The binder covers a mostly helical face of Prp, the ribosomal-processing cysteine protease of Lentilactobacillus parabuchneri. The surface has a long stretch of small and aliphatic side chains, bordered by glutamines, tyrosines and charged residues.

The target's sequence is MIQIQVNRTRKTTTIRLWGHSGLASYGHDIVCSAISIMMAQLRDYLSCAEAKDDGSEVSIVAKNLDTGDERLIEAFIGTALQVEAQYPKNVKVVIVHDG

The starting design, an 81-residue minibinder with two helices, is GSSGSEGITEQYREALSLIYDQIEELEKKLKELEDDDDDDDAEEIEQIKKQIELLKNLAKNLEYQWEEIEEIRAERERKEG

In silico complex, binder last:
């Protein structure tokens, strides 16, 4: 199961992705590719983002969000929720507001 | 010059191309099954229709996110001149 967690604080949004290497089914290779592009788009187009990959988890930490960054993050969240709805056995999305 | 954004645009186009190629293959198979006039194929036809719908929705979701990116990129370029 691919897991996506979005943590929203006053100044920082953190997006974490893990579990993509644990998928056993062929049919979700396209789903893995779609989620990889969604993450890469955020990493490359957020104005102030730091990305990490520790081998089991990919994370993006975005700070100093402007209006454009907020739209990118909302587009990512909306897209991720739709993918979860379409592939509920393979994708889980959790959104956490802290503060 | 910036060259970093060109790589991700290509990855996006490749991901969409894979989705549309899969849809096309399934639509061809669906037409063959419907033209065969074999009532025993009804469950396979339904499963293929469901897979086509899922793939079409996945493509729409990726296009939505990309459209937001293009809008924001254009706005930022206007500000920079």
């Amino acid at each position: 199961m691919i897991q996506i967690q979005v943590n929203r604080t006053r100044k920082t949004t953190t997006i974490r992705l893990w579990g993509h290497s644990g998928l056993a089914s062929y049919g979700h290779d396209i789903v893995c590719s779609a989620i990889s592009i969604m993450m890469a788009q955020l990493r490359d187009y957020l104005s102030c983002a730091e990305a990490k990959d520790d081998g089991s988890e990919v994370s993006i930490v975005a700070k100093n969000l402007d209006t454009g960054d907020e739209r990118l993050i909302e587009a990512f969240i909306g897209t991720a929720l739709q993918v979860e709805a379409q592939y509920p056995k393979n994708v889980k999305v959790v959104i956490v507001h802290d503060g | 010059g910036s060259s970093g954004s060109e790589g991700i645009t290509e990855q996006y186009r490749e991901a969409l191309s894979l989705i549309y190629d899969q849809i096309e293959e399934l639509e061809k198979k669906l037409k063959e099954l419907e033209d065969d006039d074999d009532d025993d194929d009804a469950e396979e036809i339904e499963q293929i229709k469901k897979q086509i719908e899922l793939l079409k929705n996945l493509a729409k979701n990726l296009e939505y996110q990309w459209e937001e990116i293009e809008e924001i990129r254009a706005e930022r370029e206007r500000k920079e001149g």

All structures and outcomes here are computed rather than measured, each effect reflecting how a predicted complex is rated. Every mutant is built on, and compared with, the best design so far, called the reference. Edits always refer to the binder.

What happens with I19A, L54V and L62I? The mutant ranks far worse, and its position on the target becomes uncertain. In the reference, the binder's Ile19 lies against the target's Ile30, Leu54 against Gln86 and Tyr87, and Leu62 against Ala34 and Met38. Shortening two of these side chains and reshaping the third probably loosens the hydrophobic fit.

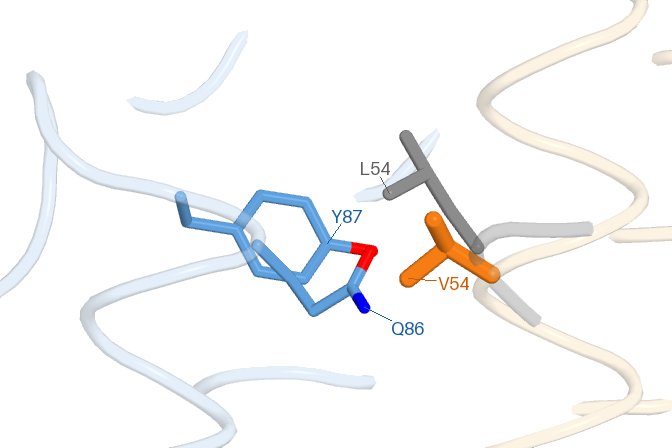
L54V beside the target's Gln86 and Tyr87, with the old side chain gray, the new one orange and target residues blue. The close-ups each come from a single predicted structure, whose polar contacts are dashed; the discussion ignores those that don't recur across predictions.

How does the second helix respond to I72T and R76T? Predicted binding is far weaker, with no reliable placement. The binder's Ile72 rests on the target's Gly68, Arg71 and Leu72, while its Arg76 forms salt bridges with Asp66 and Asp69 and a hydrogen bond to the backbone of Tyr45. Threonine is less hydrophobic than the former and lacks the charge and reach of the latter.

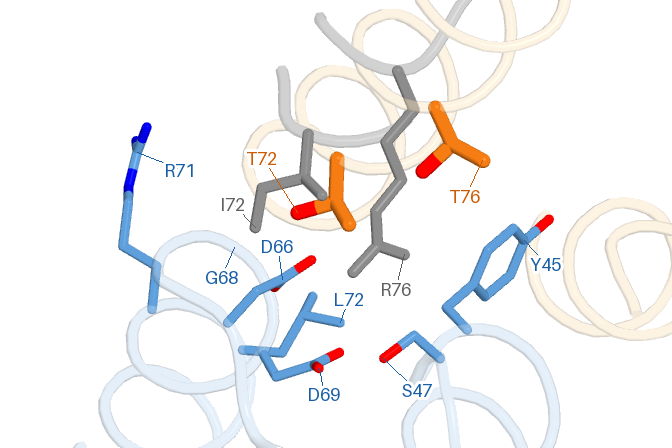
R76T and I72T, laid onto the reference pose, near the target's Tyr45, Asp66, Asp69 and Leu72.

What about Q11L, A15N, L58R and Q65N together? They are expected to hurt badly, and the complex is too uncertain to read. L58R puts a charge where leucine meets the target's Ala34, and Q65N shortens a side chain that hydrogen-bonds to the target's Gln41 and Met38 backbone. Either could matter, as could the other two edits beside the target's Ile37.

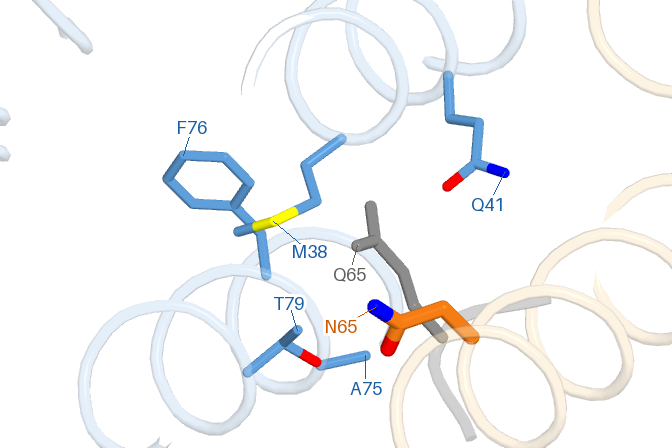
Q65N, laid onto the reference pose, near the target's Met38 and Gln41.

Where do Y64F and E71D leave the design? They are predicted to be harmless, and the reference stays. Phenylalanine covers the target's Ala75 as tyrosine does, suggesting that the hydroxyl is dispensable. The binder's Asp71 gains a salt bridge to the target's Arg71, but its Arg73 loses a hydrogen bond to Tyr45.

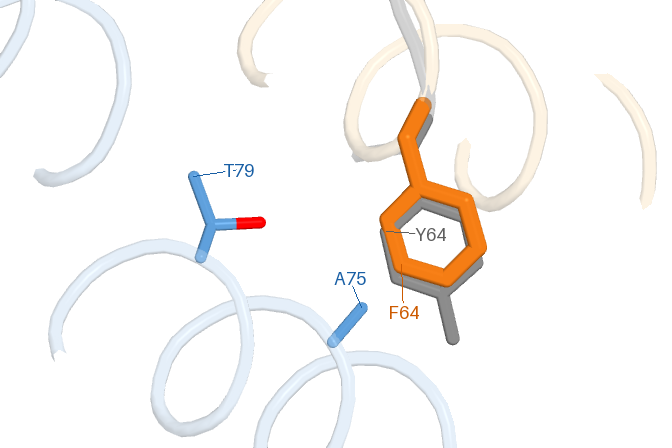
Y64F with the target's Ala75 and Thr79.

Suppose we pair L54V with L58F? This mutant ranks worse and has no dependable pose. Valine has less reach toward the target's Gln86 and Tyr87, and a rigid ring may fit poorly where leucine meets Ala34, though the two effects cannot be separated.

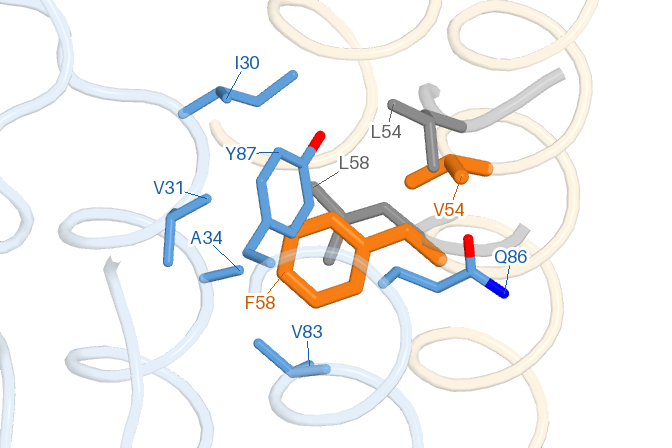
L58F and L54V with the target's Val31, Ala34, Gln86 and Tyr87.

What do I72L and R76M do? Predicted binding is much weaker, and the binder is not placed with confidence. Position 72 stays hydrophobic this time, but methionine at 76 cannot form salt bridges with the target's Asp66 and Asp69. That points toward the lost arginine, although leucine's different shape may contribute.

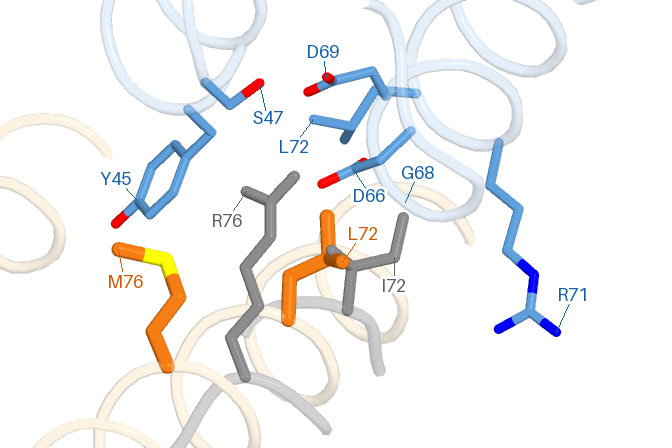
R76M and I72L with the target's Asp66, Asp69, Arg71 and Leu72.

How do S5M, Y12T and E68Y fare? The combination is predicted to be harmful, leaving the pose in doubt. The binder gives up the ring of Tyr12, which lies on the target's Ile37, and the charge of Glu68, which pairs with the target's Arg71. Both are likelier causes than the loss of Ser5, which only grazes Tyr45.

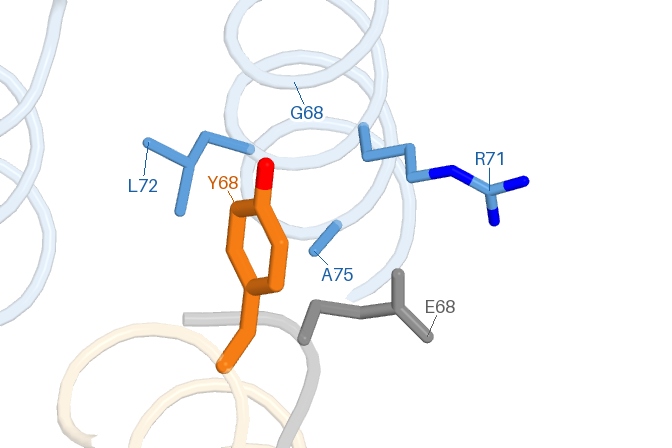
E68Y with the target's Arg71 and Ala75.

What comes of I8S, L16V and N61L? The mutant ranks better and becomes the reference. Ile8 touches the target's Ala40, Gln41 and Tyr45; serine gives up Tyr45 but hydrogen-bonds to Asp44 through both its hydroxyl and its backbone. Leu61 meets the target's Gln82 as asparagine does, with a more hydrophobic surface, and position 16 has no steady contact either way. The new bonds are a plausible source of the gain, though not an isolated one.

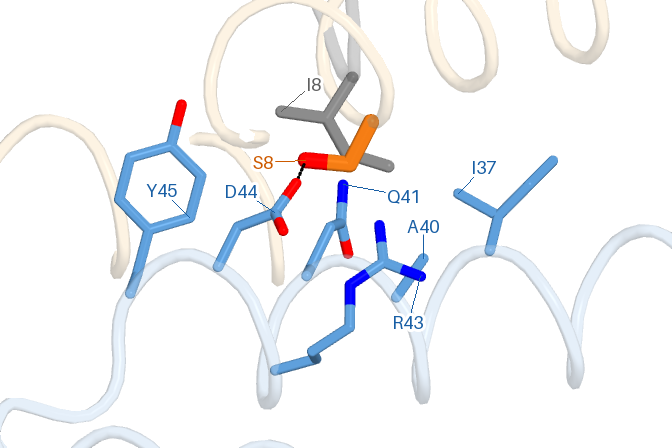
I8S with the target's Ala40, Gln41, Asp44 and Tyr45.

What if we add Y12F, Q51F, R73V and E75R? The mutant ranks far worse, with no trustworthy pose. In the reference, the binder's Glu75 forms a salt bridge with the target's Arg71, so reversing its charge may bring repulsion. The edits also replace Gln51, against the target's Tyr26, and Arg73, against Tyr45, while Tyr12 is by now only a marginal contact.

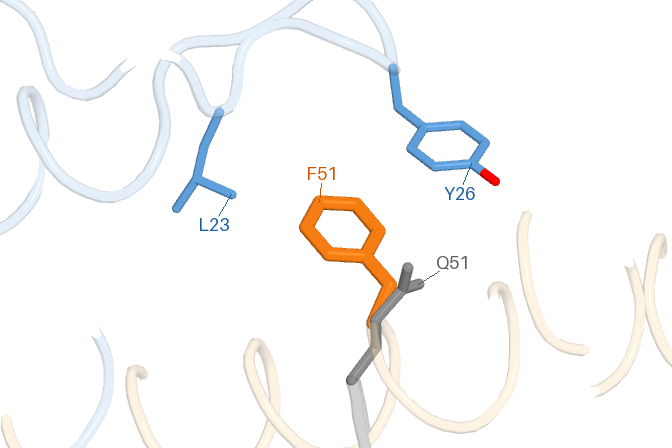
Q51F with the target's Leu23 and Tyr26.

What is the effect of two methionines, Q22M and Q65M? Predicted binding is far stronger, and both edits carry forward. Gln65 hydrogen-bonds to the target's Gln41 and Met38 backbone, whereas Met65 nestles among Met38, Ala75, Phe76 and Thr79. This largely nonpolar pocket seems to suit a hydrophobic side chain better than an amide. Position 22 shifts from the target's Ile30 to Tyr26 and may share the credit.

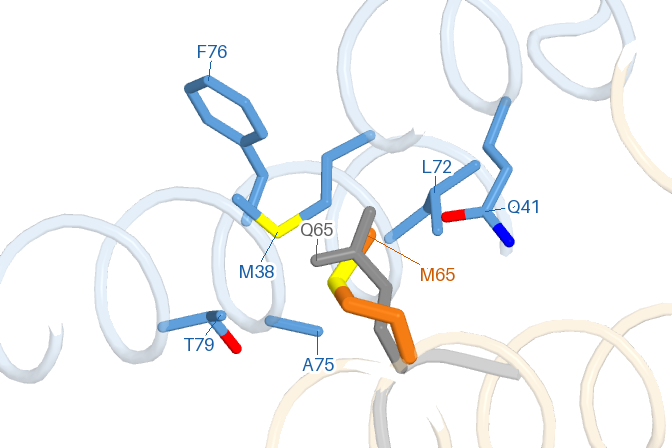
Q65M with the target's Met38, Ala75, Phe76 and Thr79.

How does this reference take S8L and L58Y? The pair is expected to hurt greatly, and the pose becomes unreliable. Leucine has no hydroxyl to offer the target's Asp44. Tyrosine brings a large, polar-tipped ring to where Leu58 fits against the target's Ile30, Val31 and Ala34, and may crowd that spot.

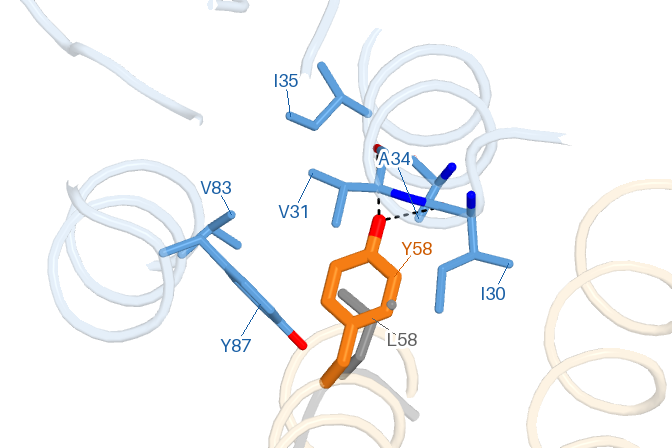
L58Y with the target's Ile30, Val31 and Ala34.

What follows from L62M, M65L, E70Q and I72V? Together they are expected to help, and this mutant is the new reference. Met62 keeps leucine's contact with the target's Ala34 and adds Ile37. Leu65 holds Met38 and Ala75 but no longer reaches Phe76 or Thr79. Val72 keeps the same partners as isoleucine, and position 70 has none. The longer reach at 62 may help, but the contacts do not fully explain the gain.

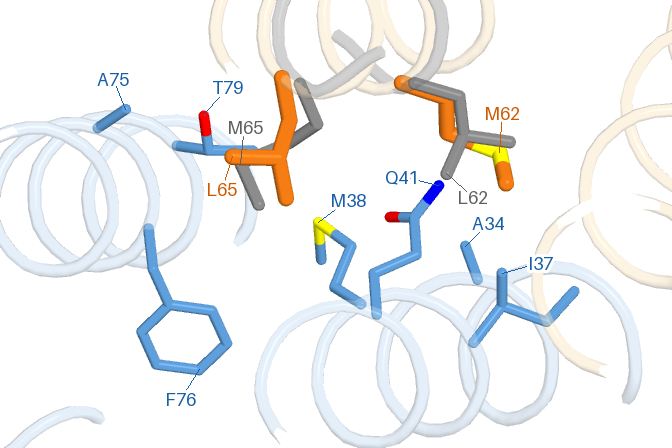
M65L and L62M with the target's Ala34, Ile37, Met38 and Ala75.

And Q11D, L18I, L58I and R76L? Predicted binding is far weaker. Leu76 has neither the salt bridges to the target's Asp66 and Asp69 nor the hydrogen bond to Tyr45. Ile58 only brushes Val31 and Ala34, where leucine sits snugly. Asp11 leaves the target's Ile37, and position 18 loses a faint contact with Ile30. The interface thins at both ends, which probably explains the size of the drop.

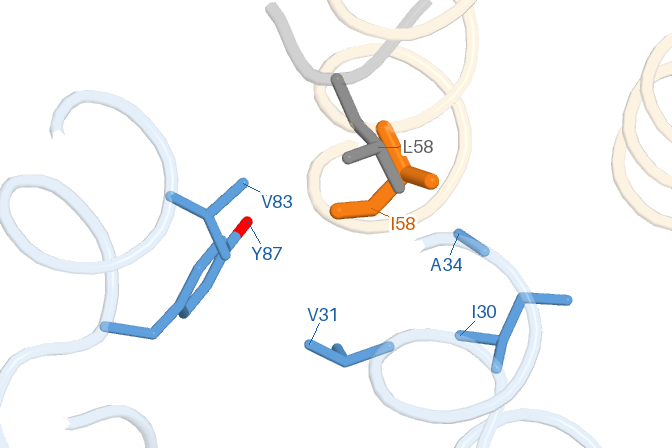
L58I with the target's Ile30, Val31 and Ala34.

Where does the set L18Q, E25Y, L54F and E75R land? It ranks worse. Phe54 keeps the target's Tyr87 and reaches Ile30 and Val31, but loses Gln86 and may displace its neighbours: the binder's Met22 leaves Ile30, Leu58 leaves Val31, and Asn57 loses its hydrogen bond to Gln86. Arg75 also places a positive charge near the target's Arg71. Neither Gln18 nor Tyr25 holds a contact.

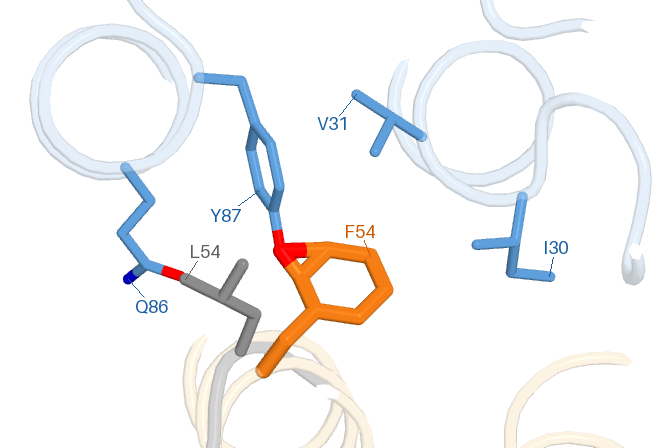
L54F with the target's Ile30, Val31, Gln86 and Tyr87.

What do we get from T9K and D36A? The ranking hardly moves, so the reference stands. Lysine gives up the hydrogen bond from Thr9 to the target's Tyr45, while the binder's Trp66 comes to rest on that ring, perhaps compensating. Position 36 is away from the interface.

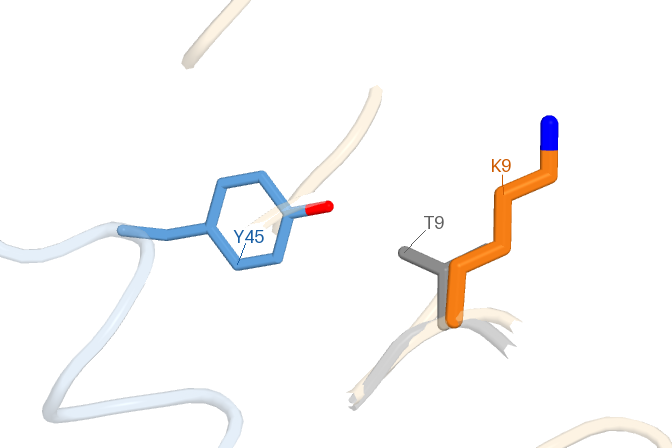
T9K with the target's Tyr45.

How about S8T with M62L? These edits are predicted to be harmful. Thr8 still hydrogen-bonds to the target's Asp44, but loses serine's backbone bond and its contact with Ala40, perhaps because the extra methyl group shifts the helix. Leu62 trades the target's Ile37 for Met38. Either change could account for the loss.

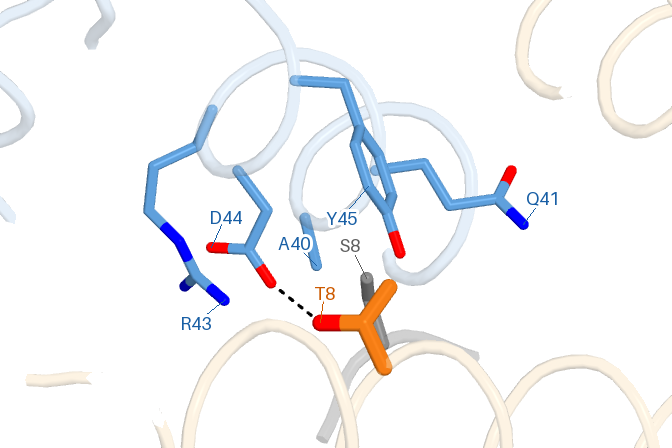
S8T with the target's Ala40, Gln41 and Asp44.

What do S2N, T9K and L54K bring? Predicted binding is about the same, and none is kept. Lys54 lies along the target's Gln86 and Tyr87 as leucine does, presumably using its hydrocarbon stem while the charge stays in water. Lys9 again gives up the bond to Tyr45, and position 2 makes no lasting contact.

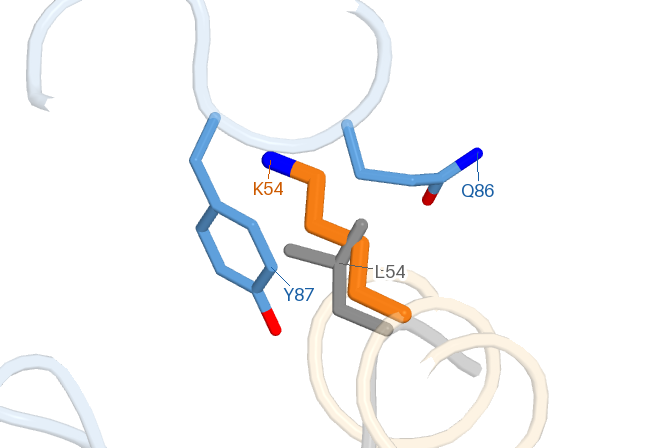
L54K with the target's Gln86 and Tyr87.

What if L54K comes with L65M instead? The mutant ranks about level with the reference, which stays. Lys54 adds a backbone hydrogen bond to the target's Gln86, and Met65 reaches beyond Met38 and Ala75 to Leu42 and Phe76. The added contacts bring no clear gain, suggesting that leucine already fills the pocket adequately.

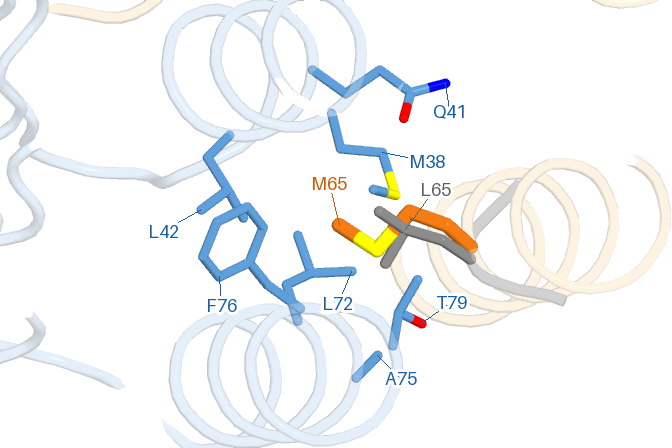
L65M with the target's Met38, Leu42, Ala75 and Phe76.

And when L65M is paired with I69V? The edits are predicted to be harmless, and the reference is again unchanged. Met65 once more extends to the target's Leu42 and Phe76. Val69 keeps isoleucine's contacts with the target's Gln41, Tyr45 and Leu72, so the smaller branched side chain appears sufficient.

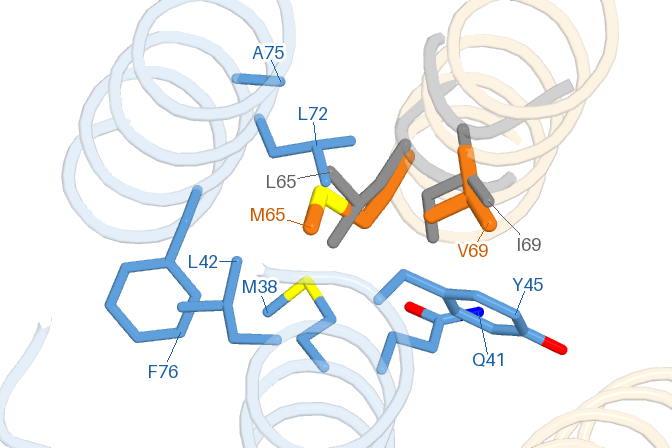
L65M and I69V with the target's Met38, Gln41, Tyr45, Leu72 and Phe76.

The best design overall is therefore the reference made by L62M, M65L, E70Q and I72V, which also inherits I8S, L16V, Q22M and N61L. It ranks far better than the start and has a confidently predicted interface.

Its sequence is GSSGSEGSTEQYREAVSLIYDMIEELEKKLKELEDDDDDDDAEEIEQIKKQIELLKNLAKLMEYLWEEIQEVRAERERKEG

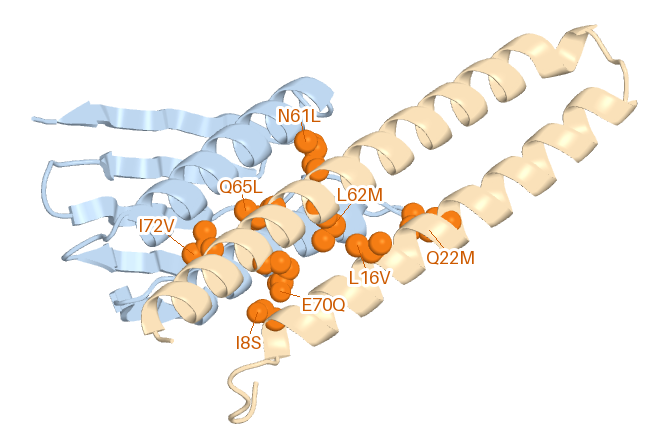
The final complex, with the target pale blue, the binder pale orange and the side chains that differ from the start as orange spheres.

What does this target want from a binder? Because the edits come in groups, the assignments are inferences, but the predictions favor a hydrophobic strip along the second helix. It has leucine at 58 against the target's Ile30, Val31 and Ala34, methionine at 62 reaching Ile37, leucine or methionine at 65 beside Met38 and Ala75, and isoleucine or valine at 69 and 72 around the target's Leu72. Leu61 extends the strip toward Gln82, and Ile19 and Met22 cover Ile30 from the first helix.

Around that strip, the predictions favor matched polar partners: arginine at 76 for the target's Asp66 and Asp69, a small serine at 8 for Asp44, and glutamate at 68 for Arg71. There is more freedom at the edges, where 54 accepts leucine or lysine, 9 threonine or lysine, and 64 tyrosine or phenylalanine.

The changes to avoid are those that recur in lower-ranked mutants: replacing Arg76, putting an aromatic, charged or beta-branched side chain at 58, enlarging Ser8, shortening 54 to valine, and placing arginine at 75 next to the target's Arg71.